# Reshaping a minibinder against YebG

The starting design is an 88-residue minibinder against the YebG protein of Ruminobacter. Its first helix lies across the target's helices, its first strand pairs with a target strand through backbone hydrogen bonds, and the loop between them rests on the target surface.

Target sequence: MKRTIEVEYILKDEEGKEVARFQDIEEARKYDRMLDAADGIFSLFSSIKELDGVKENIKDEISFQIARHSEEIMEILGRISSRKKSSKKKAEAETAEASEKTPSEQ

Starting binder: QRREAEERYRRGYEAYRAQRRARGGRGVRLREPHMLIFISREASAAEIRRAVREARRNGAELYLRDGDRVRRLSPEEFEEYARRLERQ

This is the structural model for those sequences.
């Protein structure tokens, strides 16, 4: 038996065109974040000169897969943060030096 | 289960990418999820009033669904519809 009241959630682009539909708002929000991440990753790949020889559809697919598996990717990248205890000390020193130089020049 | 979800997400991404390409590759900013409420002709007046309250609370669009046909109505139009149902 069909429900008499049905709710849907639509993701639209800037011009109001529908991109996707969901019955669950959290799924729609998650999907929206995934699309945004994929765009960002694709833009990053497009700025990397060493990747200019890679076909655009392959860059798109890799970007989608990274965004689709973002939680696992973030866990893997979190290992850099653990190793970054040395880099963190270096980055903090560089940040402090940059802050001092930046205000003094302006 | 996982394969079905993966294919659904891929199809949505492919549609999104096609829209981006149609715009010359420029970024496509998605809006916040927009809520739509579909009300069938079989809905009771009480159900309709509840849906209208939900729509006002969330800024949702309201639609009358009649088989395959969908028609947008205002909250006021649905309230009038509910009143007419109560008089039958």
């Amino acid at each position: 038996m069909k429900r008499t009241i049905e709710v849907e959630y639509i993701l639209k682009d800037e011009e109001g065109k529908e991109v996707a539909r969901f019955q669950d708002i959290e799924e729609a929000r998650k999907y929206d974040r995934m699309l945004d991440a994929a765009d960002g990753i694709f833009s990053l790949f497009s700025s990397i000169k060493e990747l200019d020889g890679v076909k655009e559809n392959i860059k798109d697919e890799i970007s989608f897969q990274i965004a689709r598996h973002s939680e696992e990717i973030m866990e893997i990248l979190g290992r850099i943060s653990s190793r970054k205890k040395s880099s963190k000390k270096k980055a903090e020193a560089e940040t402090a030096e940059a802050s001092e130089k930046t205000p003094s020049e302006q | 289960q996982r394969r079905e979800a993966e294919e659904r997400y891929r199809r949505g991404y492919e549609a999104y990418r096609a829209q981006r390409r149609a715009r010359g590759g420029r970024g496509v900013r998605l809006r916040e999820p927009h809520m739509l409420i579909f009300i069938s002709r079989e809905a009771s007046a009480a159900e309709i009033r509840r849906a209208v309250r939900e729509a006002r609370r969330n800024g949702a669009e309201l639609y009358l669904r009649d088989g395959d046909r969908v028609r947008r109505l205002s909250p006021e139009e649905f309230e009038e519809y509910a009143r007419r149902l109560e008089r039958q």

Every structure and binding outcome here is computed rather than measured. Each step applies its swaps to the running best, initially the starting design, and only improvements are carried forward. Residues belong to the binder unless marked as the target's.

## Step 1: arginine 17 to lysine, proline 33 to tyrosine, isoleucine 39 to tyrosine

Arg17 forms a salt bridge with target Asp60, Pro33 nestles against target Leu11, Ala28 and Arg29, and Ile39 meets target Ile5. With these swaps in place, predicted binding is far worse than for the running best. The variant cannot be placed reliably. Either tyrosine might crowd a snug site.

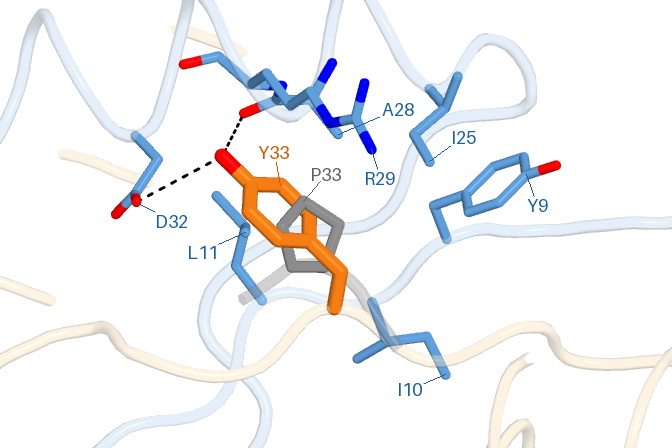
Proline 33 (gray) to tyrosine (orange), with target Leu11, Ala28 and Arg29 in blue. Throughout, dashed lines are the polar contacts of just the one model drawn; a bond that most other predictions lack is treated as absent in the text.

## Step 2: arginine 17 to glutamine, arginine 29 to valine, phenylalanine 38 to tyrosine

Arg17 pairs with target Asp60, loop residue Arg29 grazes the target, and strand residue Phe38 covers target Glu6 and Glu8. Relative to the running best, the variant is predicted to bind about the same. Val29 hydrogen-bonds to the backbone of target Glu14 and Tyr38 to target Glu8, perhaps offsetting the lost salt bridge.

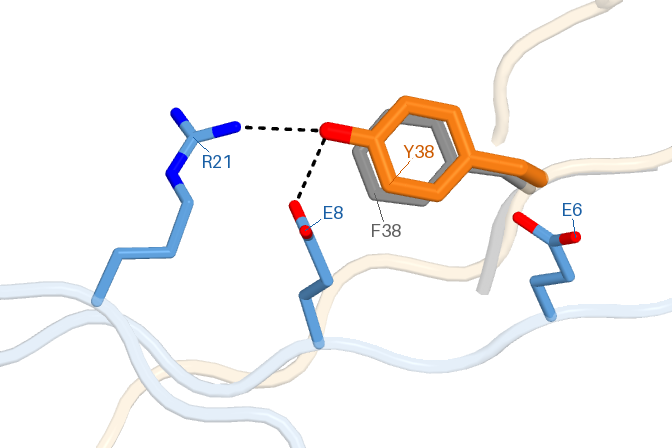
Phenylalanine 38 to tyrosine, beside target Glu6, Glu8 and Arg21.

## Step 3: glutamate 32 to arginine

Glu32, in the loop, only brushes target Ile10 and Arg29. For predicted binding, the swap is strongly detrimental. Arg32 also makes little contact, so the contacts leave this unexplained. Reversing a charge near target Arg29 may be unfavorable.

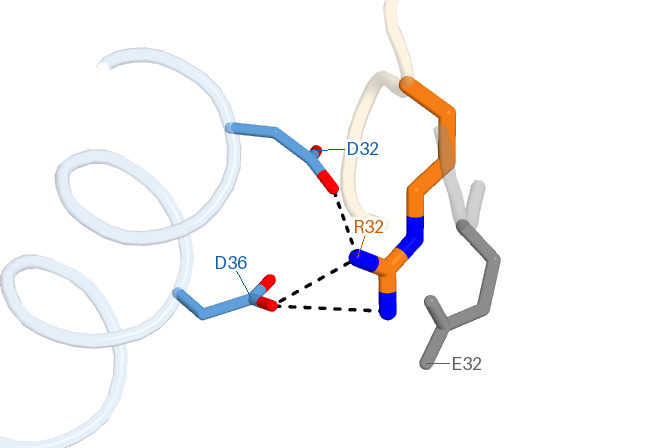
Glutamate 32 to arginine, with target Asp32 and Asp36 and the old binder overlaid on the new pose.

## Step 4: glutamate 6 to methionine, arginine 23 to histidine, leucine 30 to tryptophan

Glu6 forms a salt bridge with target Arg68, as Arg23 does with target Asp13 and Glu15. Loop residue Leu30 touches target Asp13, Val19 and Leu35. Modelled binding after these swaps is worse than that of the running best. Met6 rests on target Arg68, and His23 and Trp30 on target Glu14, contacts that may not repay the lost charge pairs.

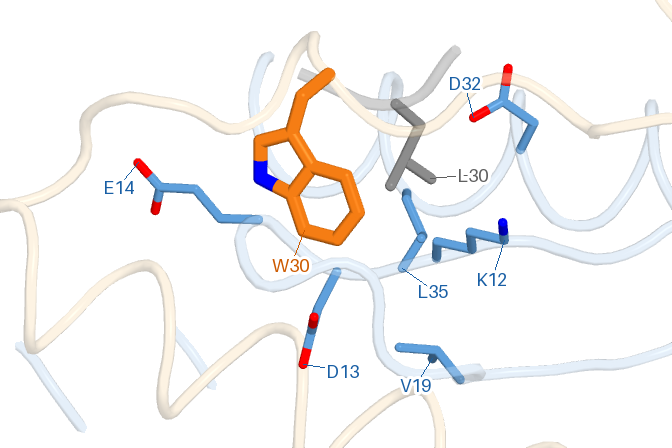
Leucine 30 to tryptophan, near target Lys12, Asp13 and Glu14.

## Step 5: arginine 10 to threonine, arginine 23 to lysine, phenylalanine 38 to isoleucine

From the first helix, Arg10 reaches target Glu61 and Phe64, and Arg23 target Asp13 and Glu15. Phe38 covers target Glu6 and Glu8. With these swaps, the target is engaged far worse in the prediction. Thr10 and Lys23 hold no lasting contact, and Ile38 keeps its backbone bond but packs only against target Glu8. The losses may add up.

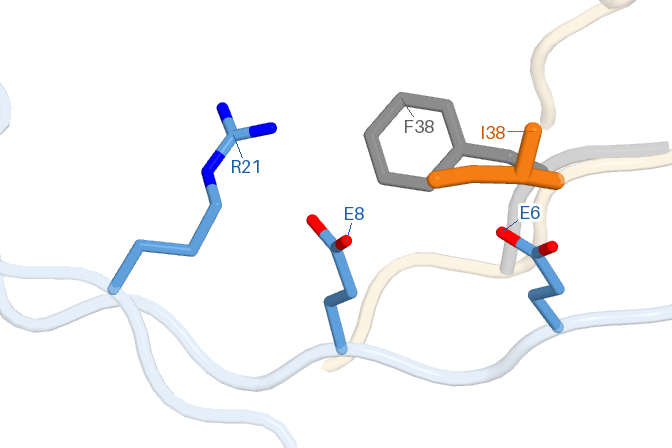
Phenylalanine 38 to isoleucine, beside target Glu6 and Glu8.

## Step 6: tyrosine 13 to arginine, arginine 23 to lysine, serine 40 to alanine

Helix residue Tyr13 lies against target Leu35, Ala38 and Phe64, Arg23 pairs with target Asp13 and Glu15, and Ser40 bonds to target Thr4. Relative to the running best, predicted binding is about the same. Lys23 disengages and Ala40 keeps the backbone bond. Arg13 gains a salt bridge to target Glu61 as Arg10 loses one, possibly an even trade.

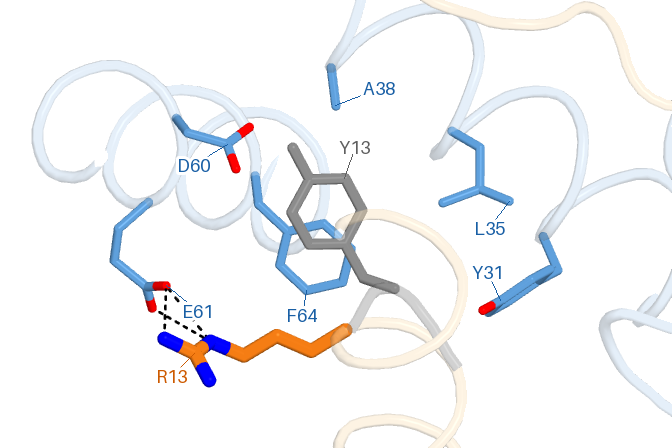
Tyrosine 13 to arginine, among target Leu35, Glu61 and Phe64.

## Step 7: proline 33 to lysine

Pro33 sits just before the first strand, against target Leu11, Ala28 and Arg29. For predicted binding, this single swap is strongly detrimental. No dependable bound arrangement emerges. As step 1 also suggests, the compact proline ring probably fits this site while holding the loop in shape.

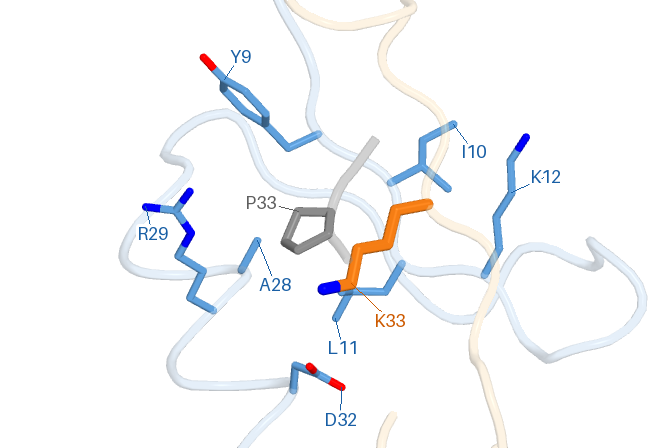
Proline 33 to lysine, overlaid on the earlier pose near target Leu11, Ala28 and Arg29.

## Step 8: glutamine 19 to aspartate, leucine 30 to phenylalanine, glutamate 47 to arginine

Gln19 skims a target loop, Leu30 touches target Asp13, Val19 and Leu35, and Glu47, in the second helix, hydrogen-bonds to target Thr4. Computed binding afterward is far worse than that of the running best. Phe30 still packs, but Arg47 loses the hydrogen bond and Asp19 approaches target Glu15, which may repel it.

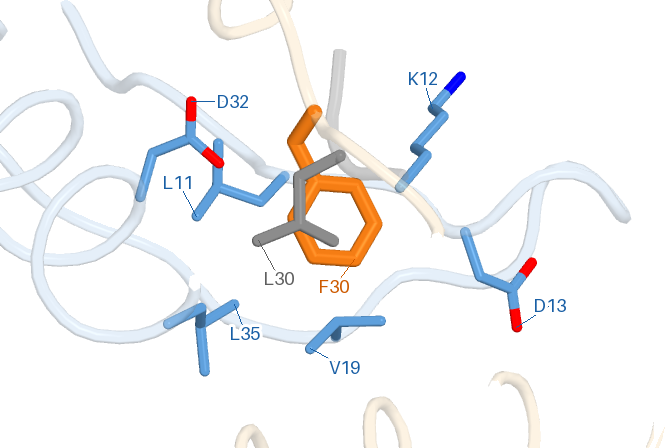
Leucine 30 to phenylalanine, near target Leu11, Asp13 and Val19.

## Step 9: arginine 10 to glutamine, arginine 17 to lysine, isoleucine 37 to tyrosine

The arginines pair with target Glu61 and Asp60, while Ile37 lightly contacts the target strand. With these swaps in place, predicted binding is worse. Tyr37 meets target Val7. Gln10 and Lys17 still touch the target but form no salt bridges, which may contribute.

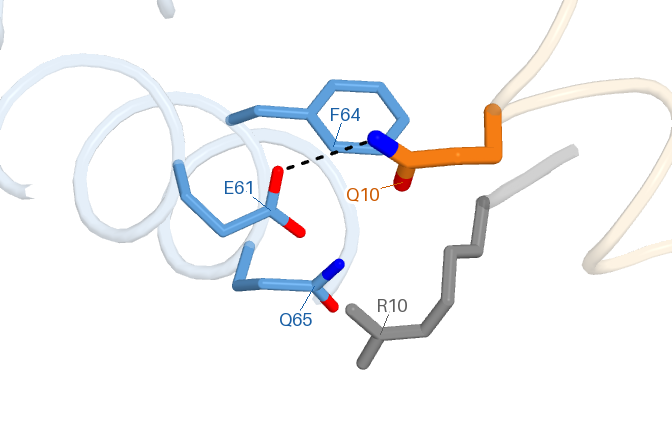
Arginine 10 to glutamine, beside target Glu61, Phe64 and Gln65.

## Step 10: arginine 21 to glutamate, arginine 23 to tyrosine, leucine 30 to aspartate, glutamate 42 to glutamine

Arg21 pairs with target Asp60 and Arg23 with target Asp13 and Glu15. Leu30 leans on target Val19 and Leu35, and Glu42 grazes target Thr4. Relative to the running best, the variant is expected to bind about equally. Tyr23 hydrogen-bonds to target Glu15 and Gln42 stays marginal. Glu21 and Asp30 disengage, suggesting that the old contacts are dispensable here.

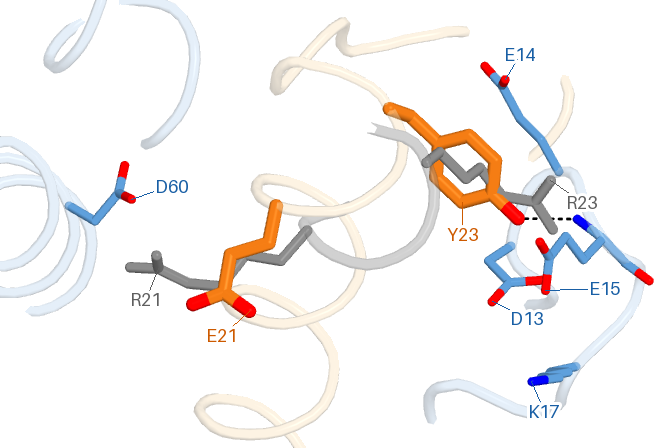
Arginine 23 to tyrosine and arginine 21 to glutamate, with target Glu15 and Asp60.

## Step 11: arginine 29 to alanine, serine 40 to glutamate, glutamate 47 to serine

Arg29 brushes the target, while Ser40 and Glu47 both bond to target Thr4. For predicted binding, these swaps are roughly neutral. Ala29 touches target Glu14 and Ser47 target Ile5. Glu40 nears the like charge of target Glu6 but keeps its backbone bond, which may matter more.

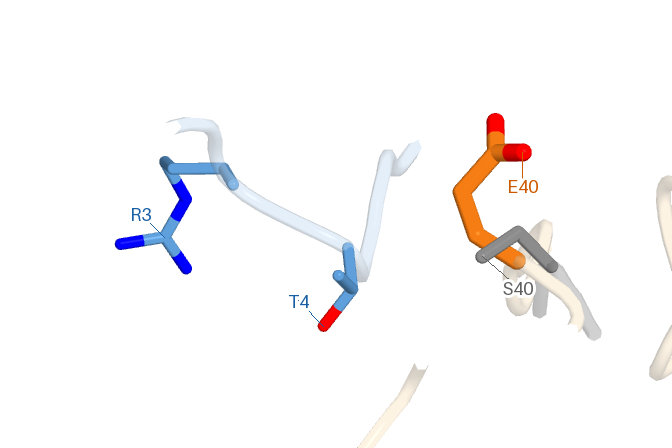
Serine 40 to glutamate, beside target Arg3 and Thr4.

## Step 12: arginine 8 to serine, arginine 10 to serine, phenylalanine 38 to lysine

The arginines pair with target Glu27 and Glu61, and Phe38 covers target Glu6 and Glu8. Modelled binding after these swaps is worse than that of the running best. Ser8 bonds to the backbone of target Arg21, and Ser10 loses contact. Lys38 pairs with target Glu8, but lost packing and the nearby positive target Arg21 may cancel that gain.

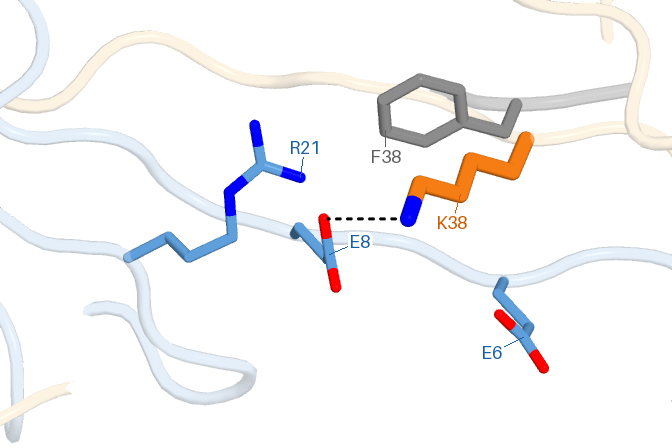
Phenylalanine 38 to lysine, among target Glu6, Glu8 and Arg21.

## Step 13: serine 40 to isoleucine

Ser40, just past the first strand, bonds backbone to backbone with target Thr4. With isoleucine in place, the target is predicted to be engaged about as well. Ile40 keeps that bond, as alanine and glutamate do, so the side chain seems to matter little.

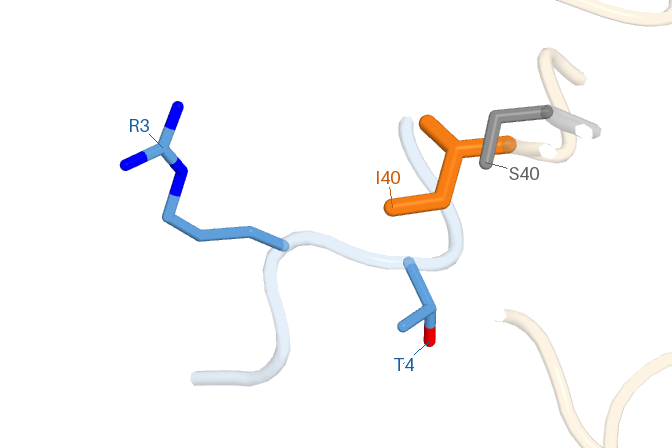
Serine 40 to isoleucine, beside target Arg3 and Thr4.

## Step 14: arginine 29 to tyrosine, leucine 30 to aspartate, leucine 36 to tyrosine

Arg29 and Leu30 lie by target Asp13, and strand residue Leu36 rests on target Ile10. Relative to the running best, the variant is predicted to bind worse. Tyr36 adds a hydrogen bond to target Lys12, while Tyr29 and Asp30 now lie by target Asp36 and Asp32. The loop may be displaced, though step 10 tolerates aspartate at position 30.

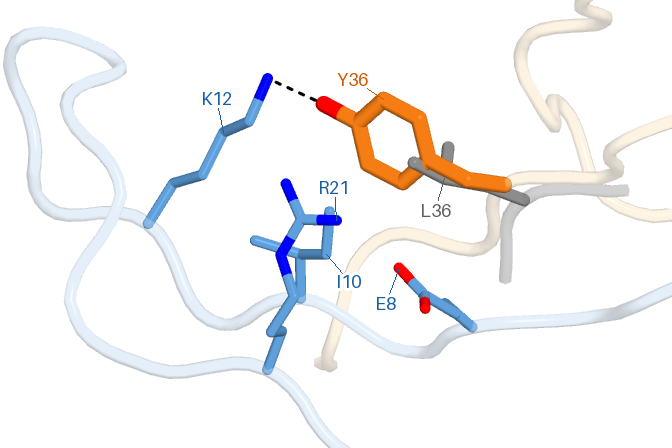
Leucine 36 to tyrosine, near target Ile10 and Lys12.

## Step 15: arginine 17 to glutamine, arginine 23 to histidine, glutamate 47 to aspartate

Arg17 pairs with target Asp60 and Arg23 with target Asp13 and Glu15, while Glu47 bonds to target Thr4. For computed binding, the swaps are about neutral. Gln17 scarcely reaches its partner, His23 hydrogen-bonds to target Glu15, and Asp47 touches target Ile5. These salt bridges appear replaceable.

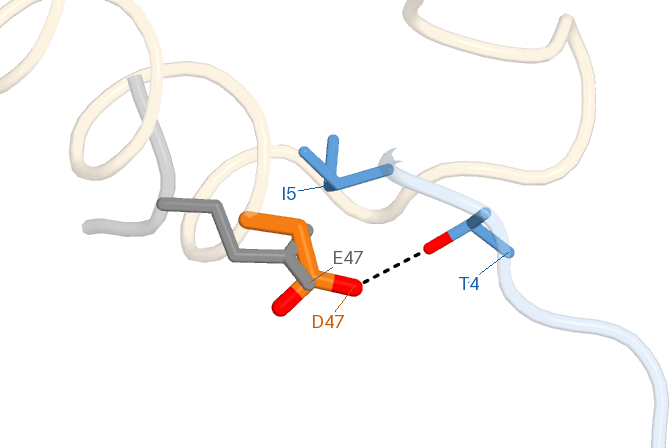
Glutamate 47 to aspartate, beside target Thr4 and Ile5.

## Step 16: arginine 29 to aspartate, glutamate 42 to phenylalanine, glutamate 47 to phenylalanine

Arg29 and Glu42 make glancing contacts, and Glu47 meets target Thr4 and Ile5. Predicted binding afterward is worse than that of the running best. Phe47 rests on target Ile5, Phe42 finds no steady partner, and Asp29 brushes target Glu14. The contacts single out no cause.

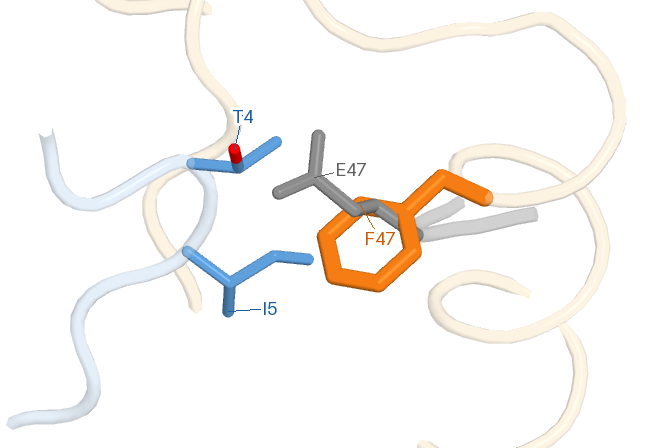
Glutamate 47 to phenylalanine, beside target Thr4 and Ile5.

## Step 17: alanine 15 to asparagine

Ala15, in the first helix, only just reaches target Val19. With asparagine in place, the target is predicted to be engaged better, and this becomes the running best. Asn15 hydrogen-bonds to the backbone of target Val19. A methyl group cannot make that bond, so the amide is the likely source of the gain.

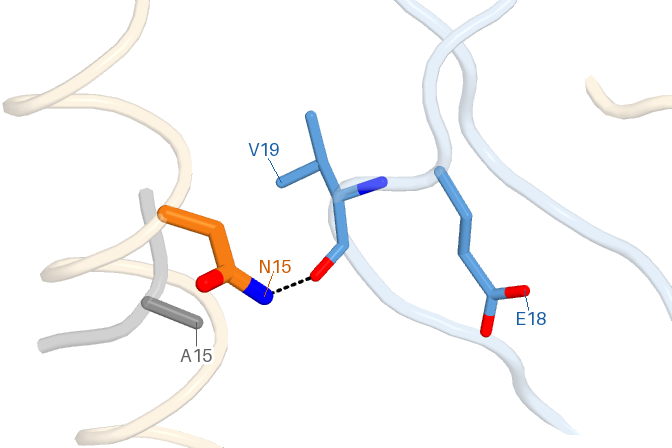
Alanine 15 to asparagine, beside target Glu18 and Val19.

## Step 18: tyrosine 13 to arginine, glycine 27 to alanine, histidine 34 to glutamine

Tyr13 lies against target Leu35, Ala38 and Phe64, loop residue Gly27 has no steady partner, and His34 pairs its backbone with target Ile10. Relative to the running best, the variant is predicted to bind better, and all three swaps are kept. Arg13 forms a salt bridge with target Glu61, Ala27 meets target Asp39, and Gln34 preserves the backbone pairing. Since Arg13 also appears in the neutral step 6, the gain may depend on its companions.

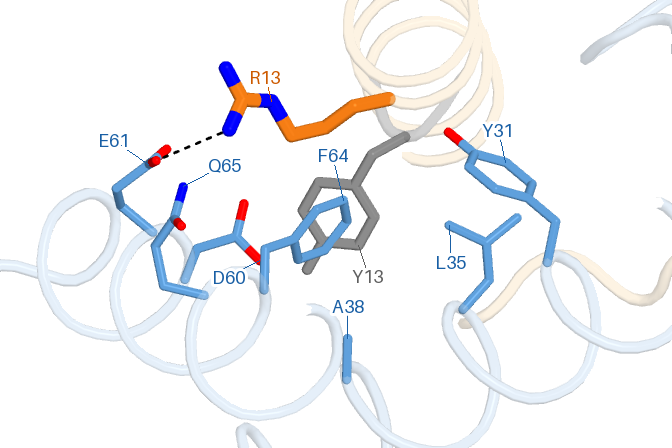
Tyrosine 13 to arginine, among target Tyr31, Glu61 and Phe64.

## Step 19: arginine 13 to lysine, arginine 23 to asparagine, phenylalanine 38 to leucine, valine 70 to glutamate

Arg13 contacts target Tyr31, Glu61 and Phe64, and Phe38 covers target Glu6 and Glu8. Neither Arg23 nor Val70, in the third strand, has a steady partner in this design. For predicted binding, the swaps are beneficial, and they are kept. Lys13 and Leu38 preserve the old contacts, and Asn23 stays free. Glu70 pairs with target Arg21 despite nearing target Glu8, which gains a salt bridge from Arg65. This charge network may explain the improvement, though no swap is tested alone.

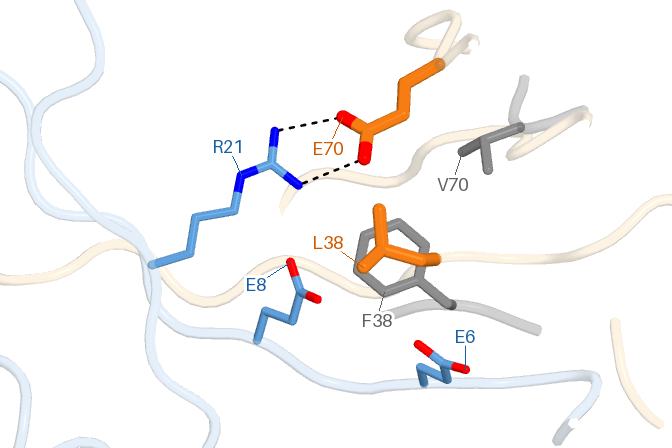
Phenylalanine 38 to leucine and valine 70 to glutamate, with target Glu6, Glu8 and Arg21.

## What YebG wants from a binder

Step 19 gives the best design overall, predicted to bind far better than the start. It carries Lys13, Asn15, Asn23, Ala27, Gln34, Leu38 and Glu70.

Final binder: QRREAEERYRRGKENYRAQRRANGGRAVRLREPQMLILISREASAAEIRRAVREARRNGAELYLRDGDRERRLSPEEFEEYARRLERQ

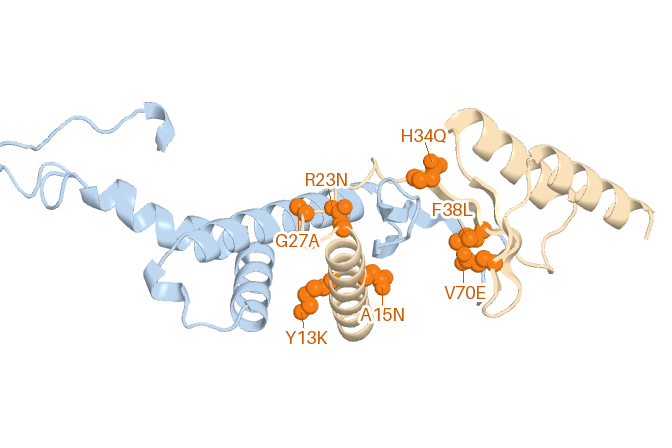
The final complex, with the target pale blue, the binder pale orange and the changed side chains as orange spheres.

The predictions favor a strand that pairs positions 34, 36, 38 and 40 with the backbone of target Ile10, Glu8, Glu6 and Thr4. Position 40 accepts varied side chains, while position 38 appears to prefer leucine or an aromatic ring spanning both target glutamates. In the preceding loop, they favor proline at 33 and glutamate at 32, which pairs with target Arg29 in the final design.

Along the helix, the favored design sets positive side chains at 13, 17 and 20 against target Asp39, Asp60 and Glu61, with Tyr9 and Tyr16 packing against the target helices. Asparagine at 15, bonding to the target backbone, is the one gain isolated by a single swap.

The predictions argue most clearly against arginine at 32 and lysine at 33. Replacing Arg10 or placing an acid at 19 also looks risky, although that evidence comes only from combined swaps.